# Side-chain swaps in a nanobody against a methyltransferase domain

The target is a methyltransferase type 12 domain-containing protein from Alphaproteobacteria: MRHYEACLDRHGDSHRGVDWPNPQDAETRYAVMLDLLAGGPDDASLLDVGCGAGHLLEHIRRHDRRIAYTGLDISPAFVELCRRKFPEQRFLCLDLLADDGLDTTFDYVVMNGVFTERVGLADAEMWDFFTRLVERAFDRCRLGIAFNVMSKHVDWERADLFHVSYDRMAEFVGRRLSRHYRFRADYGLYEFTTYVFRAPNTA

The starting nanobody is: QVQLQESGGGLVQAGGSLRLSCAASGNISGFFIMGWYRQAPGKEREFVAGIILSLPFYADSVKGRFTISRDNAKNTVYLQMNSLKPEDTAVYYCAAGVGGLILDYWGQGTQVTVSS

Folding the sequences together gives this model.
């Protein structure tokens, strides 16, 4: 059974996005995403794009983080689930790329596991989708964004996954978003996380 | 439980047209991706066309001939296939994902056969 299909078979009440069958890997990704907020303001506002069942929010609460969380998902079913699970939290049901999409801004925006699979797109089309969504997320942040992709610096690439080199990412981010960026690839997974800040981040 | 049901397949002469439909039933009406994949005998399943959020994408082999569209009110995606060629003969599958670029749901497939 392919890992991708095995992951689909186990998605019942599990994590979404870049989720692998391993719950510890999911927790690691949440912690790495939240490193975006290091040195930032207390009670920073955070938009969780593709929030799914709200597992990043559960992580935030377990670790007693002071974050003004908002979840965003295109699925009415996920948003309704999240509103039942977290009745005092804000959840938005909208398409971030739509013309009548999100008009508000947040201190930070995260996209965890949004860009894992190519779903059969050719490289140019996958890159076009990826860059459009990242640019839209950057337009909605006041301070910075974070997102993860599969690394090209792995023992082998999977044809069904979206692998990006550091040079290609740095060129995109530096040209289109900001020269104030950081890569993190030291957390034991086959991906890397990119953090992009609007201003120098010397915290 | 989300279920995807394809319809509209069949036999058509080369140069002809077909329109495939895929209706999603169940408790989910907002998909991050809905799309069409196809598999010819002895070949791997391949991407044909998809809508990711609000953007349509096409495989090179079908650009200009196929058009994907979505009716959100009906929770349905369509594939208009024009100028069909014998090499378009395949089982066509509808697929969808809700949490990102992950295809969580697959239909049973519908046969498209293009005769020369």
């Amino acid at each position: 059974m392919r890992h991708y299909e095995a992951c689909l078979d186990r998605h019942g009440d599990s994590h979404r996005g870049v989720d692998w069958p391993n719950p510890q890997d999911a927790e690691t990704r949440y912690a790495v995403m939240l490193d975006l907020l290091a040195g930032g303001p207390d009670d920073a506002s955070l938009l969780d794009v593709g929030c799914g069942a709200g597992h990043l929010l559960e992580h935030i609460r377990r670790h007693d983080r002071r974050i003004a969380y908002t979840g965003l998902d295109i699925s009415p079913a996920f948003v309704e689930l999240c509103r039942r699970k977290f009745p005092e939290q804000r959840f938005l049901c909208l398409d971030l790329l739509a013309d009548d999409g999100l008009d508000t801004t947040f201190d930070y925006v995260v996209m965890n596991g949004v860009f894992t699979e190519r779903v059969g797109l050719a490289d140019a089309e996958m890159w076009d989708f990826f860059t459009r969504l990242v640019e839209r997320a950057f337009d909605r942040c006041r301070l910075g964004i974070a997102f993860n992709v599969m690394s090209k610096h792995v023992d082998w690439e999977r044809a069904d996954l979206f692998h990006v080199s550091y040079d290609r990412m740095a060129e995109f981010v530096g040209r289109r978003l900001s020269r104030h960026y950081r890569f993190r690839a030291d957390y034991g997974l086959y991906e890397f996380t990119t953090y992009v800040f609007r201003a120098p981040n010397t915290a | 439980q989300v279920q995807l049901q394809e319809s509209g397949g069949g036999l058509v002469q080369a140069g002809g047209s077909l329109r495939l439909s895929c209706a999603a039933s169940g408790n989910i009406s907002g998909f991050f991706i809905m799309g069409w994949y196809r598999q010819a005998p002895g070949k791997e399943r391949e991407f044909v066309a998809g809508i990711i959020l609000s953007l349509p994408f096409y495989a090179d082999s079908v650009k200009g001939r196929f058009t994907i569209s979505r009716d959100n009110a009906k929770n349905t995606v369509y594939l208009q296939m024009n100028s069909l060629k014998p090499e378009d003969t395949a089982v066509y599958y509808c697929a969808a994902g809700v949490g990102g670029l992950i295809l969580d749901y697959w239909g049973q497939g519908t046969q498209v056969t293009v005769s020369s």

The site combines helical residues of the target, including Phe78 and those from Glu125 to Leu133, with loops carrying His11, Ile74, Asp95, Leu97 and Val119. The nanobody's CDR2 lies against Leu97 and Phe129, its framework covers Val119 to Leu121, and its CDR3 reaches across to His11. Numbering is sequential along each chain and follows no antibody scheme.

All structures and outcomes here are computed, so experiments could tell a different story. Each design makes one swap in the incumbent, the best sequence so far, and is compared with it.

## F31L

F31L, in CDR1, is predicted to destabilize the complex severely. The binder's Phe31 only grazes the target's Ile74, yet with leucine there the nanobody cannot be placed reliably. So light a contact does not explain the loss; perhaps the ring supports the loop itself.

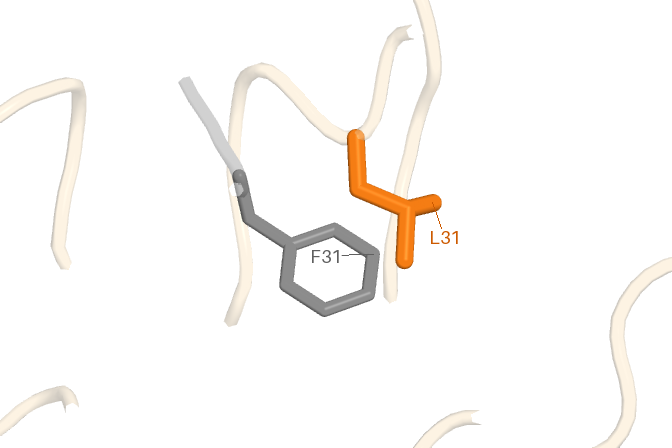
The F31L swap, with no target residue near enough to draw; close-ups show the old side chain in gray, the new in orange and target residues in blue. In every panel, a dashed line is a polar contact in that particular model; a bond that most other predictions lack is treated as absent in the text.

## L55W

With L55W, in CDR2, the nanobody is predicted to bind far more weakly. Leu55 rests against the target's Leu97, whereas the tryptophan version has no dependable docking position. The indole may be too bulky for this spot.

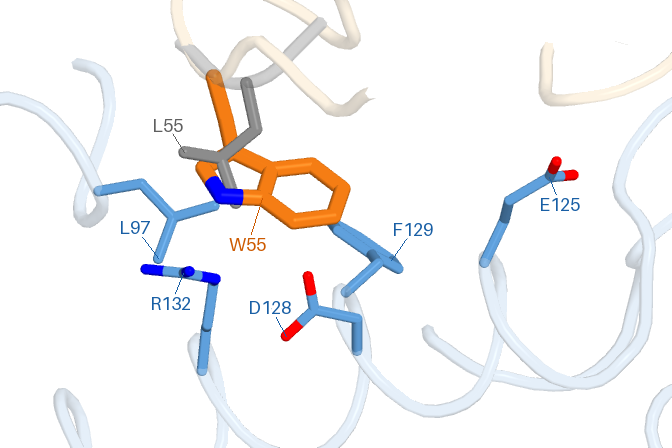
L55W with the target's Leu97, Asp128, Phe129 and Arg132.

## I102W

The CDR3 swap I102W underperforms in silico. Ile102 lies against the target's His11 and Glu117; tryptophan keeps Glu117 but trades His11 for His3. The binder's Leu53 also loses the target's Phe129, suggesting that the larger side chain shifts the whole nanobody.

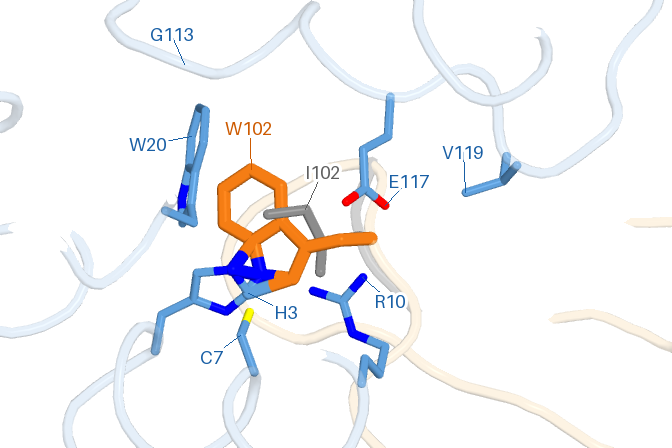
I102W with target residues including His3, Arg10 and Glu117.

## D104R

D104R, further along CDR3, is expected to hurt badly. Asp104 hydrogen-bonds to the target's His11 and forms a salt bridge with its Arg16. With arginine, no convincing complex emerges, plausibly because a long cation now faces a cation where a short acid used to sit.

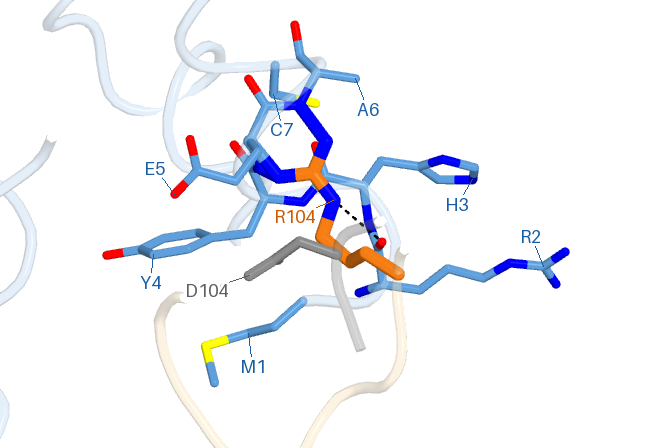
D104R with the target's N-terminal residues, Met1 through Cys7.

## D104Y

Putting D104Y at the same CDR3 position is predicted to weaken binding greatly. The binding mode again becomes uncertain. Tyrosine is neutral, so repulsion cannot be the whole story: losing the compact carboxylate that engages the target's His11 and Arg16 may be enough.

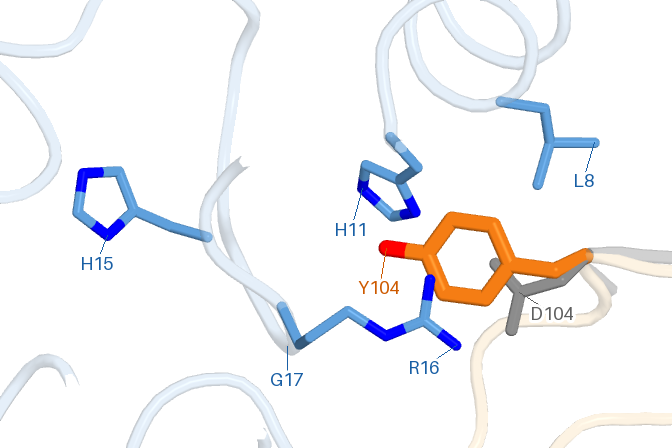
D104Y laid onto the earlier design's pose, with the target's His11, His15 and Arg16.

## L53V

L53V, in CDR2, underperforms in silico by a wide margin. Leu53 nestles among the target's Ile74, Asp95, Leu97, Phe129 and Leu133, a largely hydrophobic pocket. The valine design finds no well-defined position, probably because its shorter, beta-branched side chain cannot fill that space.

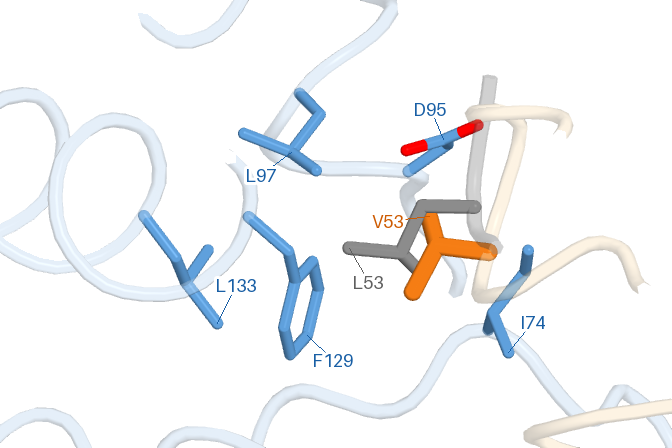
L53V with the target's Ile74, Asp95, Leu97, Phe129 and Leu133.

## D104E

D104E, in CDR3, is predicted to destabilize the complex strongly. Glutamate keeps the charge but holds neither His11 nor Arg16 of the target. Meanwhile the binder's Ile52 loses the target's Leu121, and its Leu53 loses Phe129. Together with arginine and tyrosine, this suggests that the position needs aspartate's short reach, for its contacts or for the loop's shape.

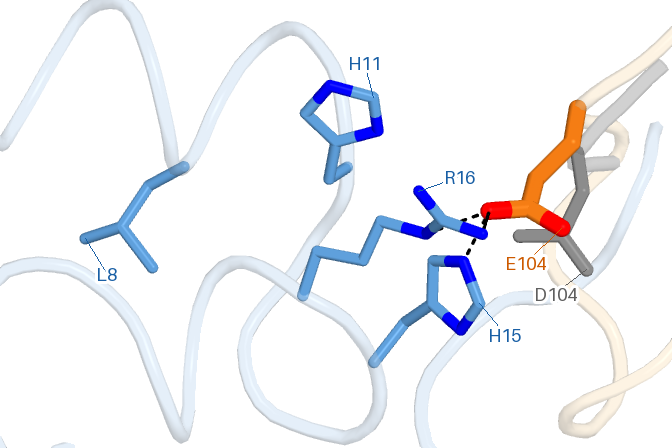
D104E with the target's Leu8, His11, His15 and Arg16.

## L55M

The CDR2 swap L55M is expected to hurt. Methionine keeps leucine's contact with the target's Leu97 and extends to Asp128, Phe129 and Arg132, but the binder's Leu53 comes away from Phe129. The added reach may come at the expense of a better-placed neighbor. The starting sequence is still the incumbent.

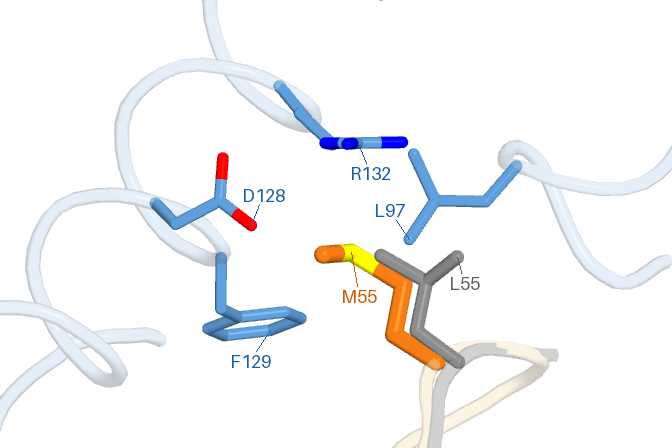
L55M with the target's Leu97, Asp128, Phe129 and Arg132.

## V98I

V98I, in CDR3, outperforms the starting sequence in silico and becomes the incumbent. Valine and isoleucine both lean on the target's Phe78. The extra carbon might fit that ring more snugly, although no new partner appears to account for the gain.

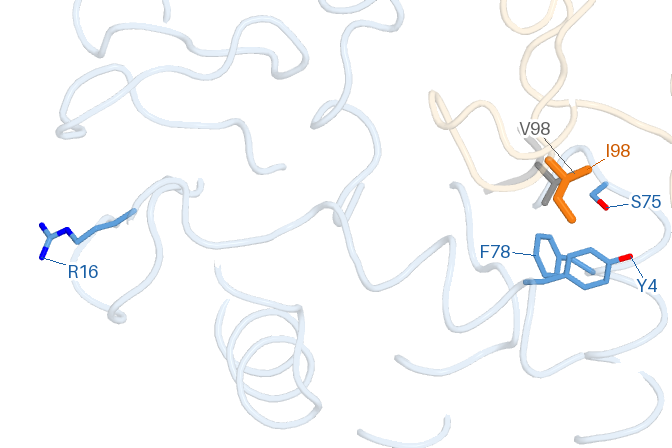
V98I with the target's Tyr4, Arg16, Ser75 and Phe78.

## L55F

With L55F, in CDR2, binding is predicted to be much weaker. In the incumbent, Leu55 touches the target's Leu97 and Arg132; phenylalanine abandons Leu97 and lies against Asp128, Phe129 and Arg132. Elsewhere, the binder's Phe32 loses the target's Phe129, and framework Tyr37 loses both its packing and its backbone hydrogen bond with the target's Val119. Like tryptophan and methionine, this longer side chain seems to disturb how the nanobody is seated.

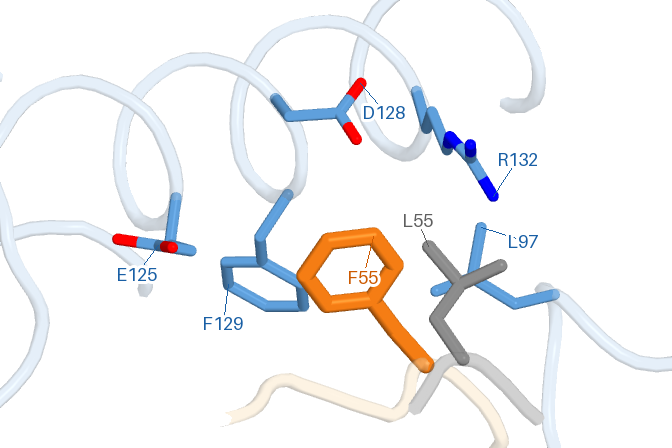
L55F with the target's Leu97, Asp128, Phe129 and Arg132.

## L101F

L101F, in CDR3, is expected to hurt considerably. Leu101 fits among the target's Glu117, Val119, Met126 and Phe129, and with phenylalanine the complex no longer takes a trustworthy shape. A rigid ring is probably a poor match for this enclosed space.

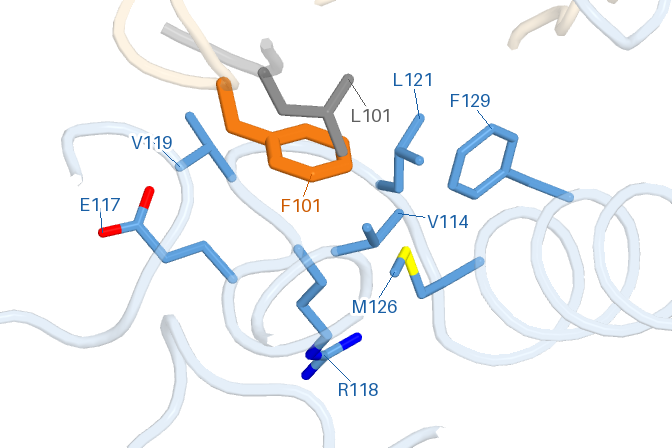
L101F with target residues including Glu117, Val119, Met126 and Phe129.

## M34I

M34I, in CDR1, is predicted to stabilize the complex greatly, and it joins V98I in the incumbent. Neither side chain makes lasting contact with the target. Around it, the binder's Phe57 moves from the target's Leu121 to Asp128, and Leu101 lets go of the target's Glu117. These shifts hardly explain so large a gain. Position 34 usually points into a nanobody's core, so isoleucine may act by firming up the base of the loops.

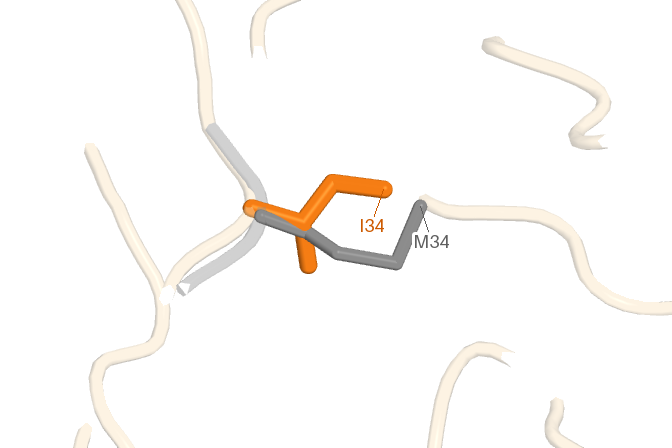
M34I, with no target residue near enough to draw.

## L101I

The CDR3 swap L101I underperforms heavily in silico. Isoleucine retains leucine's contacts with the target's Val119, Met126 and Phe129 and adds Glu117 and Arg118, so the contacts alone do not explain it. Given the phenylalanine result, leucine's particular shape seems to matter; branching nearer the backbone may spoil the fit.

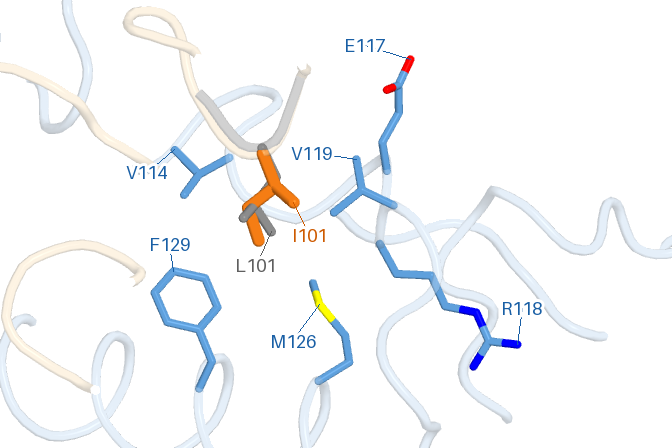
L101I with the target's Glu117, Arg118, Val119, Met126 and Phe129.

## F57Y

With F57Y, in CDR2, the nanobody is predicted to bind more tightly, and the swap is carried forward. The ring still lies along the target's Glu125, Asp128 and Phe129, while tyrosine adds hydrogen bonds to Asp128 and the backbone of Phe129. A hydroxyl suits this polar helix surface and probably explains the gain. Across the interface, the binder's Asp104 also recovers its hydrogen bond to the target's His11 and settles against that residue.

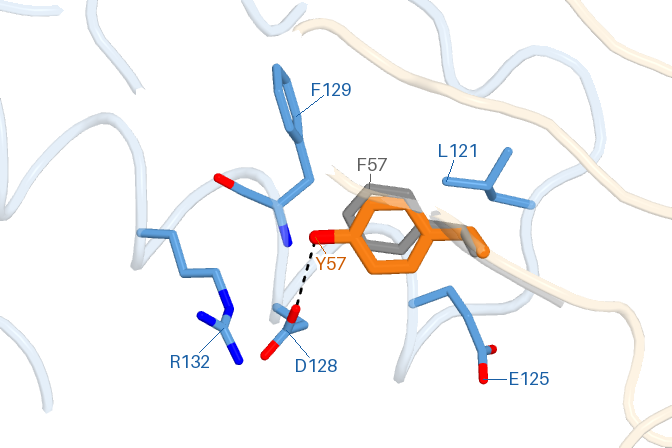
F57Y with target residues including Glu125, Asp128 and Phe129.

## F31Y

F31Y, in CDR1, is expected to make little difference, and the incumbent keeps Phe31. Tyrosine skims the target's Ile74 just as phenylalanine does, and the binder's Ile102 picks up the target's Arg16 with no clear benefit. Set beside leucine, this suggests that the aromatic ring matters and the hydroxyl is incidental.

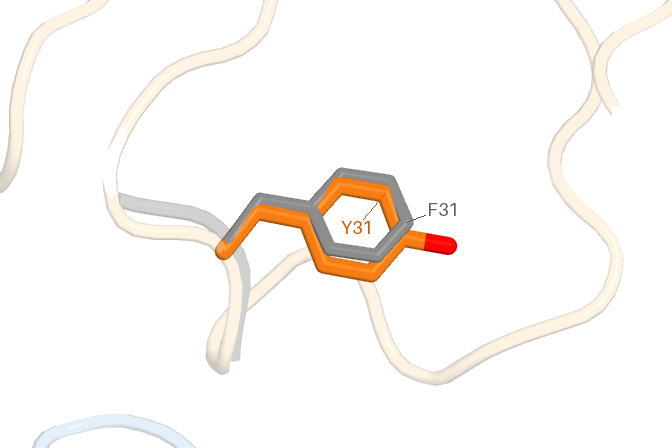
F31Y, with no target residue near enough to draw.

## I98V

The CDR3 reversion I98V performs about level with the incumbent in silico, so Ile98 stays. Valine gives up the target's Phe78 and only brushes Ile74 and Ser75. Isoleucine's earlier advantage therefore seems to depend on context, and is not evident with Ile34 and Tyr57 in place.

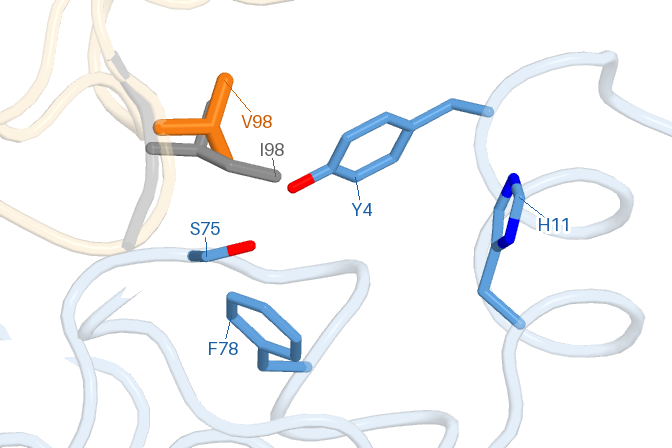
I98V with the target's Tyr4, His11, Ser75 and Phe78.

## S54V

Predicted binding is essentially unchanged by S54V, in CDR2, and the incumbent keeps serine. Both residues make a backbone hydrogen bond with the target's Asp95. Valine forfeits serine's additional hydrogen bond to Asp95 but gains nonpolar contact with Leu97 and Ala98, and the two effects may cancel.

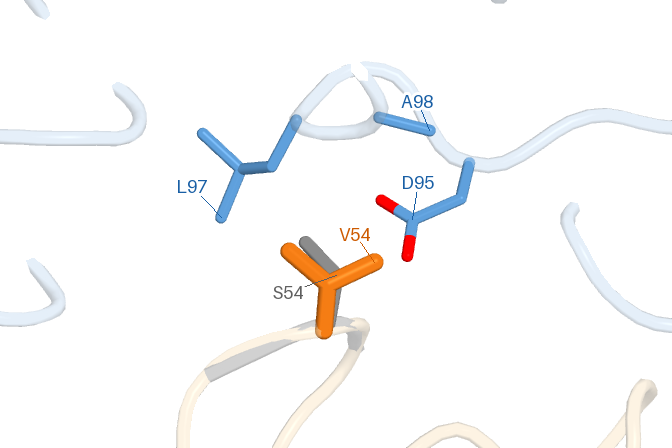
S54V with the target's Asp95, Leu97 and Ala98.

## I52W

I52W, in CDR2, is predicted to destabilize the complex and is not kept. Tryptophan preserves isoleucine's contacts with the target's Leu121 and Phe129 and adds Val119. However, the binder's Leu101 loses the target's Met126 and Phe129, as though the indole crowds it out.

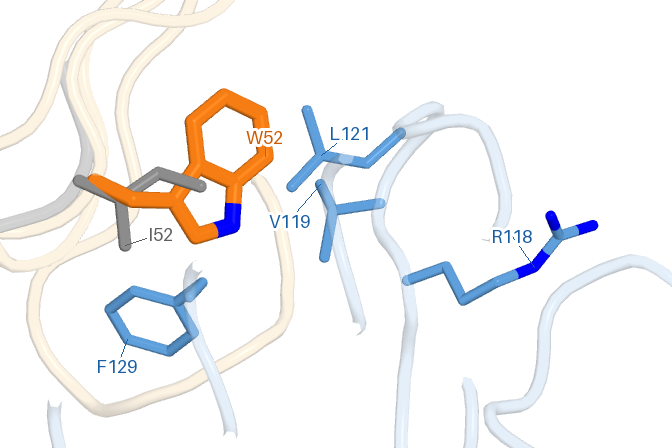
I52W with the target's Arg118, Val119, Leu121 and Phe129.

## The resulting design

The best design carries M34I, F57Y and V98I. It far outperforms the starting nanobody in silico, and its interface is modelled with confidence.

Its sequence is: QVQLQESGGGLVQAGGSLRLSCAASGNISGFFIIGWYRQAPGKEREFVAGIILSLPYYADSVKGRFTISRDNAKNTVYLQMNSLKPEDTAVYYCAAGIGGLILDYWGQGTQVTVSS

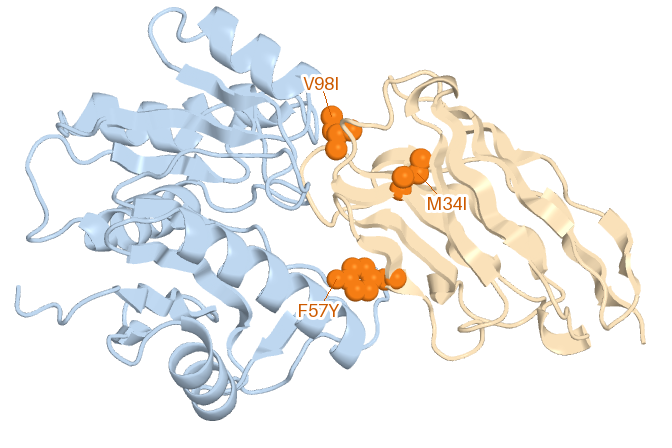
The final complex, with the target in pale blue, the binder in pale orange and the side chains changed from the start as orange spheres.

## What this target wants from a binder

The predictions favor a closely fitted hydrophobic center around the target's Phe129, supplied by the binder's Phe32, Ile52, Leu53 and Leu101. Leucine is preferred at 53 and 101, and also at 55, beside the target's Leu97. The binder's Ile33, Tyr37, Phe47 and Leu103 cover the target's Val119 to Leu121 loop, and its Lys63 pairs with the target's Glu125, though none of these was varied.

Around that center, the predictions favor tyrosine at binder position 57 for hydrogen bonding to the target's Asp128, and aspartate at 104 facing His11. They also favor isoleucine at 34 and an aromatic ring at 31, despite little or no target contact. Position 54 tolerates serine or valine, and 98 tolerates isoleucine or valine in the final context.

The swaps to avoid, by these predictions, are added bulk at 52, 55, 101 or 102, beta-branching at 53 or 101, and replacing Asp104, even with glutamate. Touching more of this target is no guarantee of a better design, particularly when a neighboring residue loses its hold on Phe129.